The binder covers a surface of a bacterial PqqD family protein that is made largely of β-strands, bordered by loops and parts of helices. Methionines and aromatic residues give this surface a nonpolar character, with histidines, glutamates and an arginine among them.

Target sequence: MDEKYFSRKACWHTMEGQLVVHDSFSEHAPRMITMEPWYAVVFMSADGEHTVGDFVIQMAAQYEAGEPAGLREQIHEIMGTLIEEGILRLHEEPEPLPTYFAEEYFEQDAEIRNQQMQADGLID

Starting minibinder, 79 residues: SKVKKRGGGIYSYDYEEMKRLAKKVVKAAKEGKAKEIVKEIGDDELLDLVIGYLAFHMEREEFEEVYARVQKAREELRQ

Backbone model:
Amino acid sequence: MDEKYFSRKACWHTMEGQLVVHDSFSEHAPRMITMEPWYAVVFMSADGEHTVGDFVIQMAAQYEAGEPAGLREQIHEIMGTLIEEGILRLHEEPEPLPTYFAEEYFEQDAEIRNQQMQADGLID
Amino acid sequence: SKVKKRGGGIYSYDYEEMKRLAKKVVKAAKEGKAKEIVKEIGDDELLDLVIGYLAFHMEREEFEEVYARVQKAREELRQ
């Protein structure tokens, strides 16, 4: 999976500093999701323009003593969970996120968002 | 909350229960009973999630009015 890009596929916002995800499109939708901090970091880093391997390197660089044992495996497990839940996907080529998944929900214009989602086939 | 799933570090909340609580919050806020609903829910984390549901589903102006009344009630109860 390290050579693949990863994208989030749900709307999100913050509430009192906490990430809140609104899953409208997975097979488990509709629901609200909150996450433990590491899961939230992965979800928010999922911009479609970085590989999983790039992310692992970036996270490893945060540790003065070097990459902790099992870091890559832990990140892969987190990504596997988010993919299974239907709010993250992997892909072969870089793909910018659509605005409706890229920006915080409350910063978006509702009419433009709905038009973009409709044009992309997510809603009728 | 009737459903709070824990699947590998994520927590999933059923929209029907959130919707039920959200309707109570909106009604109470509009009737000047925000303190009563804050006490009834009792759990600040749950109330924050209900507010998140409202923020996602309400028109902006209506949400801001309800939010202001709920947050004022929460602050008054802490004092």

In the starting design, the binder's second strand and its flanking loops form backbone hydrogen bonds with target Met32, Thr34 and Glu36. Binder helix 1 lies over the target's His22 and its stretch from Pro30 to Met32. Helix 3 reaches from target Met32 across to Met15, Tyr105 and Phe106, and helix 4 meets target Glu16.

All structures and binding effects described here are computed, and none comes from an experiment. Each mutant carries one mutation in the binder and is compared with the baseline, the best design up to that point.

## Mutant 1

What does Arg60→Leu do, replacing a charged side chain on binder helix 4 with a nonpolar one?

Prediction: The mutation is tolerated, and the mutant ranks about level with the baseline, which stays in place. Arg60 only grazes target Phe106, and leucine finds no lasting contact, so little appears to be lost or gained.

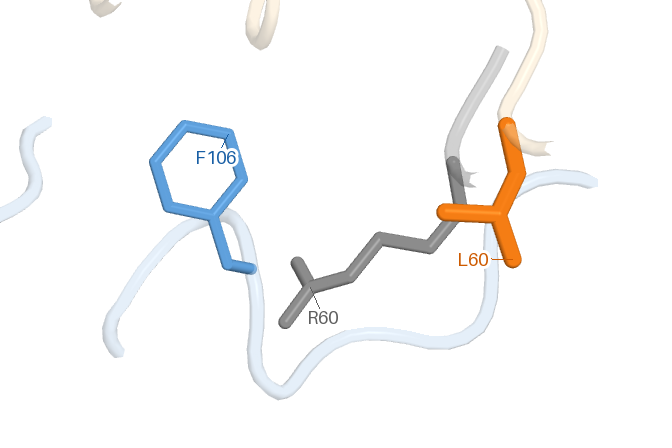
Arg60→Leu beside target Phe106, with the old side chain in gray, the new one in orange and the target in blue. Throughout, dashed lines are the polar contacts of just the one model drawn; only those that persist from model to model count as bonds in the text.

## Mutant 2

How does binder helix 3 respond to Leu49→Phe, which trades a branched side chain for an aromatic ring?

Prediction: The result is a large loss. Leu49 rests against target Met32, whereas the mutant cannot be placed reliably on the target. Both side chains are hydrophobic, so the ring's size or shape is the likelier cause.

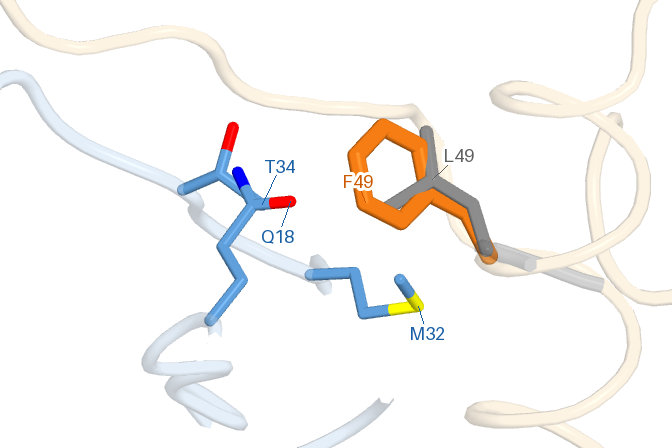
Leu49→Phe with target Gln18, Met32 and Thr34.

## Mutant 3

What follows when Tyr15→Phe removes a hydroxyl group from binder helix 1?

Prediction: The mutant ranks lower. Tyr15 hydrogen-bonds to target His22 and lies against Pro30, Arg31 and Met32, while phenylalanine keeps only the Pro30 contact. New packing of binder Tyr11 on target Glu36 and binder Leu49 on target Thr34 does not compensate. The hydroxyl probably both supplies a bond and holds the ring in position.

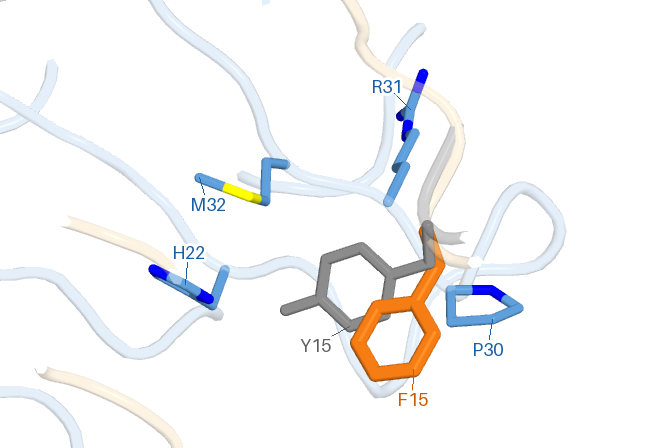
Tyr15→Phe among target His22, Pro30, Arg31 and Met32.

## Mutant 4

How does Leu49→Tyr fare, putting a ring with a polar tip on helix 3?

Prediction: Computed affinity decreases. Tyr49 keeps the contact with target Met32 and adds Thr34, but nearby binder Tyr53 loses its own contact with Met32. A ring here may crowd its neighbours, though the contacts do not explain why tyrosine costs less than phenylalanine.

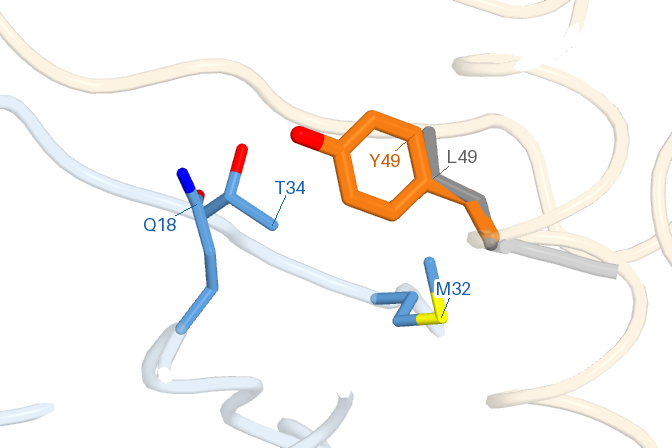
Leu49→Tyr with target Gln18, Met32 and Thr34.

## Mutant 5

What happens when Ala55→Phe puts a large aromatic group in place of a methyl on helix 3?

Prediction: The ranking is essentially unchanged, and alanine stays. Ala55 touches target Phe106, and phenylalanine reaches Met15 as well. There seems to be room for a larger side chain, but the extra contact brings no net benefit.

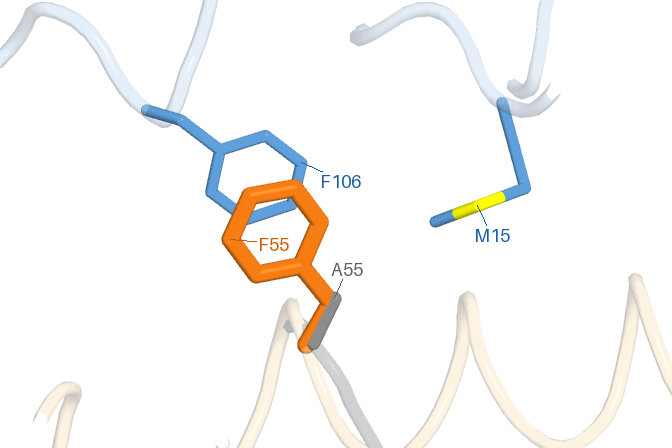
Ala55→Phe near target Met15 and Phe106.

## Mutant 6

One residue along, what is the effect of Phe56→Asn, from aromatic ring to small amide?

Prediction: The mutation is severely damaging. Phe56 nestles against target Cys11, His22 and Tyr105, and its backbone hydrogen-bonds to Tyr105. With asparagine, no dependable bound arrangement emerges. A short polar side chain presumably cannot fill the space that the ring occupies.

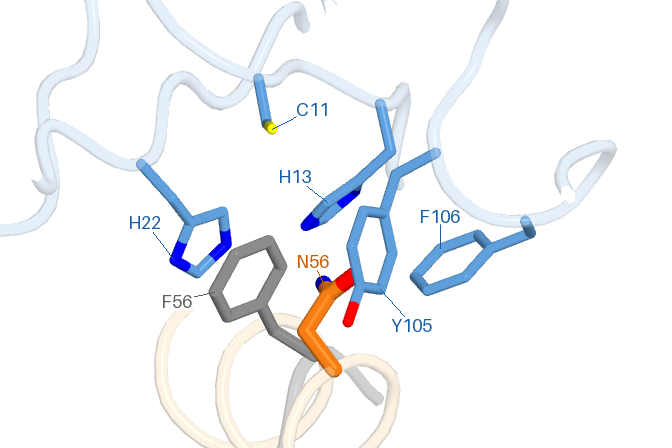
Phe56→Asn laid onto the baseline's pose, with target Cys11, His13, His22, Tyr105 and Phe106.

## Mutant 7

What comes of Gly9→Tyr, which adds a side chain to the loop before binder strand 2?

Prediction: The mutant comes out behind. The backbone hydrogen bond to target Glu36 survives, and the ring adds packing against Glu36 and Tyr39, so the contacts do not account for the loss. One possibility is that the loop prefers backbone angles that glycine adopts more easily.

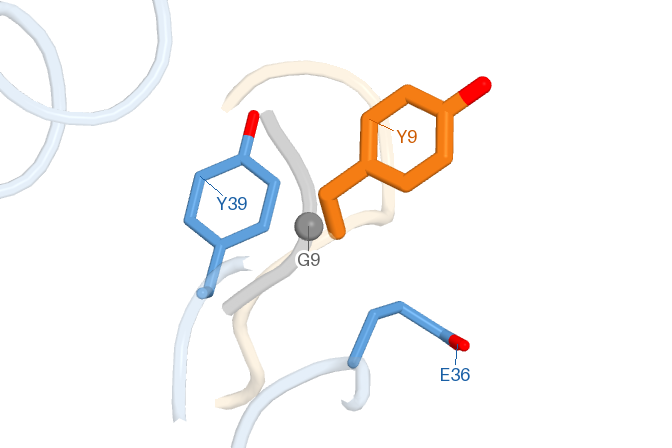
Gly9→Tyr beside target Glu36 and Tyr39.

## Mutant 8

Within strand 2, how does the β-branched side chain of Ser12→Val compare?

Prediction: Valine is tolerated, without displacing the baseline. Serine lightly brushes target Arg31 and Met32, and valine sits more firmly against Arg31. Although valine generally suits strands, neither that preference nor the closer contact moves the ranking appreciably.

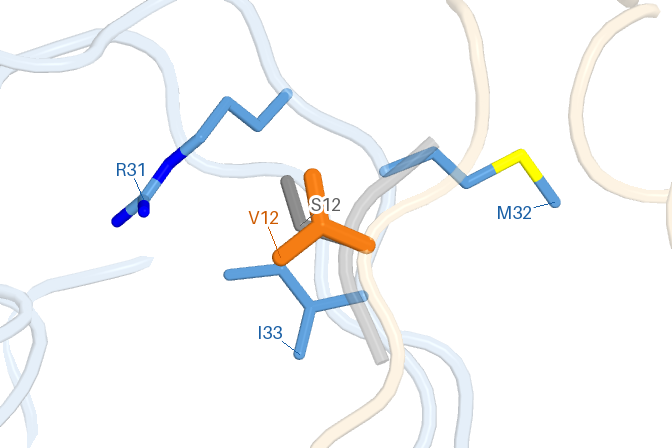
Ser12→Val alongside target Arg31, Met32 and Ile33.

## Mutant 9

What does Met18→Trp do, exchanging a flexible chain on helix 1 for a rigid double ring?

Prediction: Modelled affinity decreases. Met18 leans on target Met32, but tryptophan holds no stable contact with the target. Elsewhere, binder Tyr13 gains packing with target Ile33, binder Tyr15 a hydrogen bond to the backbone of target Arg31, and binder Gln71 one to target Glu16. These shifts may reflect an interface adjusting around a side chain that fits poorly.

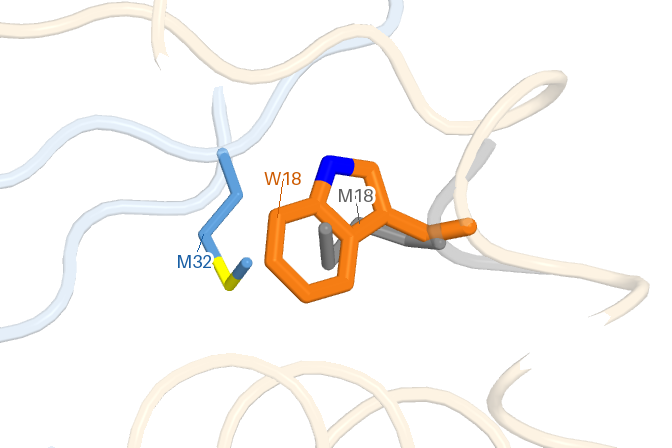
Met18→Trp with target Met32.

## Mutant 10

How does helix 4 take Arg60→Pro, which constrains the backbone?

Prediction: The effect is neutral, and the baseline keeps arginine. The glancing contact with target Phe106 disappears, as it does with leucine. Proline often disrupts helices, but this position lies near the start of one, where it is usually easier to accommodate.

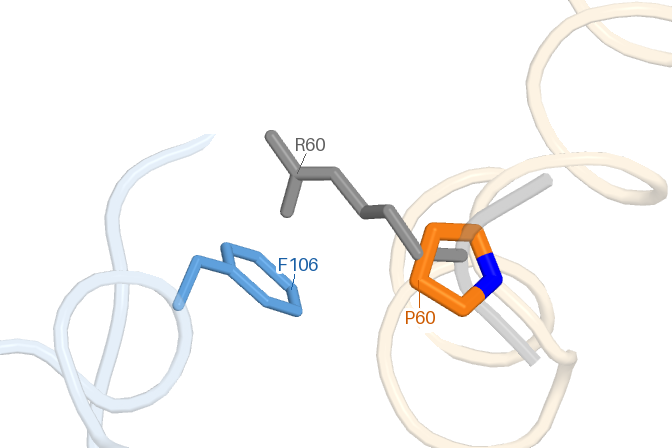
Arg60→Pro near target Phe106.

## Mutant 11

What happens when Tyr13→Asp places a short acidic side chain in the loop after strand 2?

Prediction: The mutant ranks far lower. Tyr13 covers target Met32 and Thr34, hydrogen-bonds to Thr34 and pairs its backbone with that of Met32. The aspartate mutant has no trustworthy position on the target. Removing the ring and bringing a charge close to methionine could both contribute.

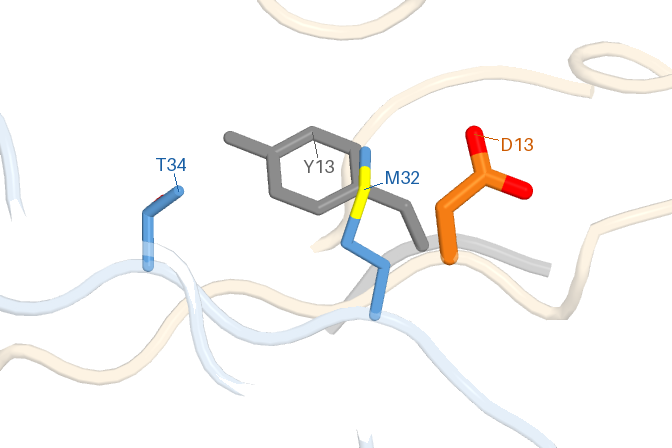
Tyr13→Asp with target Met32 and Thr34.

## Mutant 12

What is the effect of Gln71→Arg, which adds a positive charge to helix 4?

Prediction: There is neither a clear gain nor a clear loss, so glutamine remains. Target Glu16 is in the vicinity, yet neither side chain engages the target consistently. An opposite charge nearby does not guarantee a salt bridge.

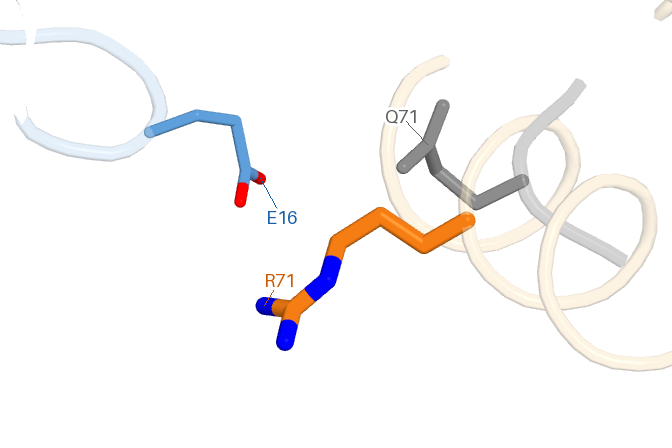
Gln71→Arg with target Glu16.

## Mutant 13

How does Tyr13→Trp fare, keeping this loop residue aromatic while enlarging it?

Prediction: The mutation is damaging, though less so than aspartate. Tryptophan preserves the backbone pairing with target Met32, but gives up the packing on Met32 and Thr34 and the hydrogen bond to Thr34. Aromatic character alone seems insufficient to stand in for tyrosine.

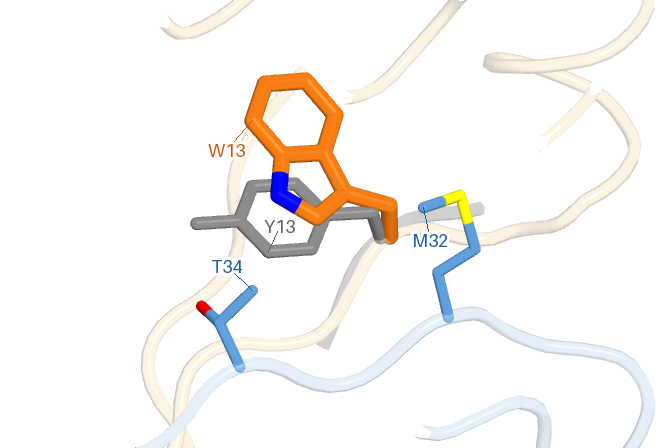
Tyr13→Trp beside target Met32 and Thr34.

## Mutant 14

What follows from Met18→Leu, which puts a shorter, branched hydrophobic side chain on helix 1?

Prediction: The gain is large, and this mutant becomes the baseline. Leucine contacts target Met32 just as methionine does, while the surroundings shift. Binder Tyr11 now packs against target Glu36, binder Tyr15 against target His22, and binder Leu49 against target Ile33. Meanwhile, binder Tyr13 loses its backbone bond and packing with target Met32 and its hydrogen bond to Thr34.

This mixed exchange does not readily explain the size of the gain. Leucine, less flexible than methionine and smaller than tryptophan, may seat the helix more favorably.

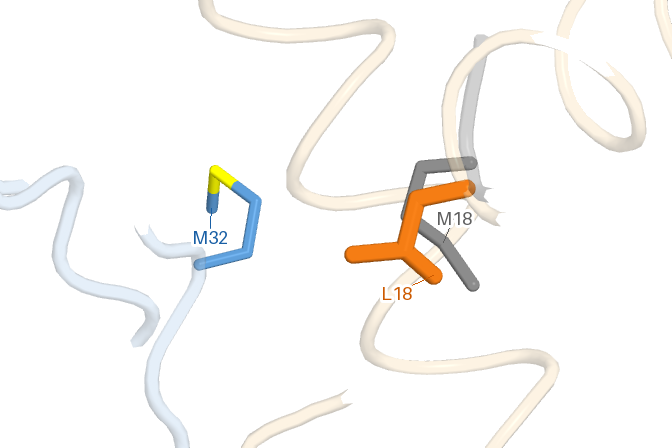
Met18→Leu beside target Met32.

## Mutant 15

With Leu18 now in the binder, how does Leu49→Phe compare?

Prediction: The mutant again comes out far behind. In this baseline, Leu49 touches target Met32, Ile33 and Thr34, and phenylalanine loses Ile33. Binder Tyr15 also stops packing against target His22, and binder Tyr53 against target Met32. Binder Ile10 trades target Leu82 for Ile33 and Met35, and binder Tyr13 regains its backbone bond to target Met32. As with tyrosine at position 49, the ring appears to unsettle the neighbouring side chains.

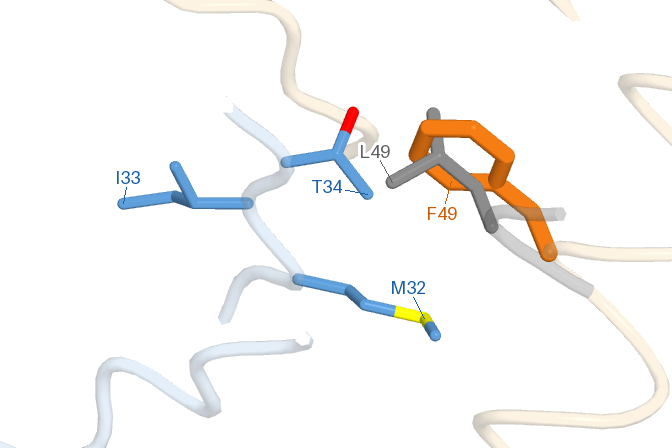
Leu49→Phe with target Met32, Ile33 and Thr34.

## Mutant 16

What does Ala55→Leu do, placing a medium-sized aliphatic side chain on helix 3?

Prediction: Computed affinity increases, and Leu55 joins Leu18 in the baseline. Where alanine reaches only target Phe106, leucine meets His13, Met15, Tyr105 and Phe106, although binder Phe56 gives up a contact with target His13. Since phenylalanine at position 55 is neutral on the earlier baseline, the benefit probably comes from leucine's shape more than from bulk alone.

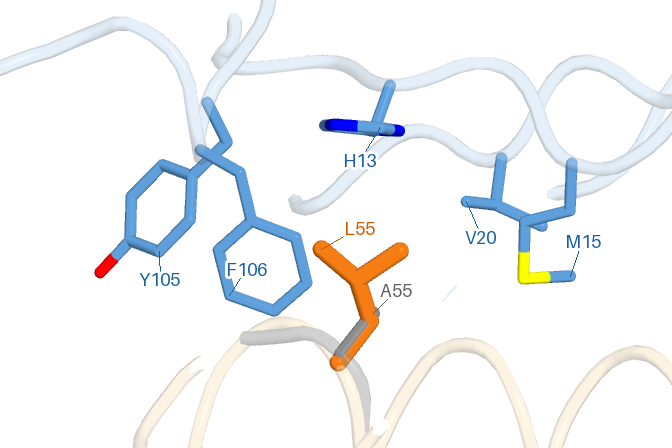
Ala55→Leu among target His13, Met15, Val20, Tyr105 and Phe106.

## Mutant 17

How does Tyr53→Glu fare, swapping a ring on helix 3 for a helix-friendly acidic residue?

Prediction: The loss is large. Tyr53 lies against target Met32, which glutamate scarcely reaches. Binder Tyr15 loses its hydrogen bond and packing with target His22, and the backbone of binder Gly9 loses its bond to target Tyr39. Contacts gained by binder Ile10 with target Ile33, and by binder Tyr13 with target Met32 and Thr34, do not make up for this. A carboxylate is probably a poor cover for the target's methionine.

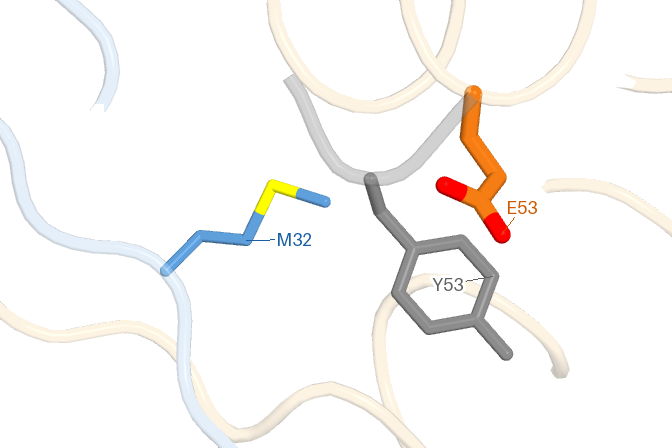
Tyr53→Glu near target Met32.

## Mutant 18

What happens when Leu18→Arg brings a long, positively charged side chain to helix 1?

Prediction: The mutation is strongly damaging. Leu18 sits against target Met32, and with arginine the complex has no convincing arrangement. Burying a charge beside that methionine, near the like charge of target Arg31, is a plausible cause.

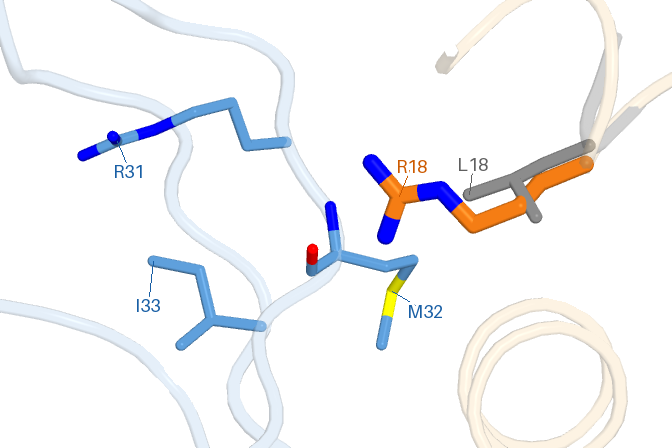
Leu18→Arg laid onto the baseline's pose, with target Arg31, Met32 and Ile33.

## The resulting design

The best design overall is Met18→Leu + Ala55→Leu. It ranks far higher than the start in the prediction, and its interface is modelled with confidence.

Final sequence: SKVKKRGGGIYSYDYEELKRLAKKVVKAAKEGKAKEIVKEIGDDELLDLVIGYLLFHMEREEFEEVYARVQKAREELRQ

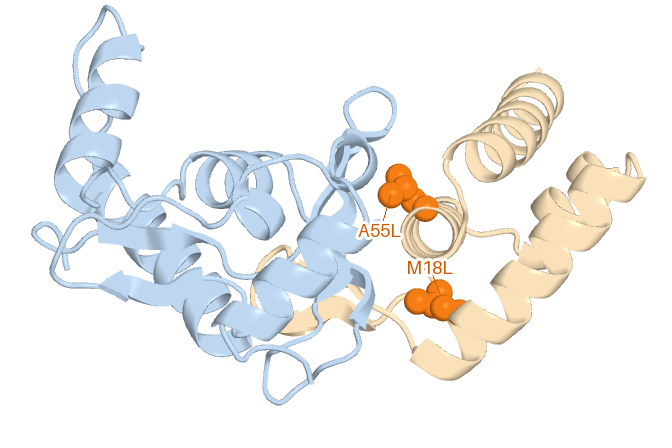
The whole final complex, with the target in pale blue, the binder in pale orange and the side chains from Met18→Leu + Ala55→Leu as orange spheres.

## What this target wants

The predictions favor a closely fitted, uncharged cover around target Met32, with leucine at binder positions 18 and 49 and tyrosine at 53. Beside it, they favor tyrosine at binder position 15, whose hydroxyl bonds to target His22. Tyrosine also outranks both alternatives at position 13, although these are compared only before Leu18 alters its contacts.

On the patch formed by target Cys11, His13, Met15, Tyr105 and Phe106, the predictions favor branched leucine at binder position 55 and aromatic phenylalanine at 56. Along the target's strand edge, the backbones of binder Gly9 and Tyr11 pair with target Glu36 and Thr34, and glycine ranks above tyrosine at position 9. Binder positions 12, 60 and 71 accept the substitutions tried, even though the final model shows binder Arg60 in a salt bridge with target Glu107 and binder Gln71 bonded to target Glu16.

The changes to avoid, according to these predictions, are aspartate at binder position 13, arginine at 18 and glutamate at 53, all of which bring charge near target Met32. The same goes for aromatic rings at 49, tryptophan at 13 or 18, loss of the hydroxyl at 15 and a small polar residue at 56. On this surface, a side chain of the fitting shape is predicted to count for more than one that is simply larger.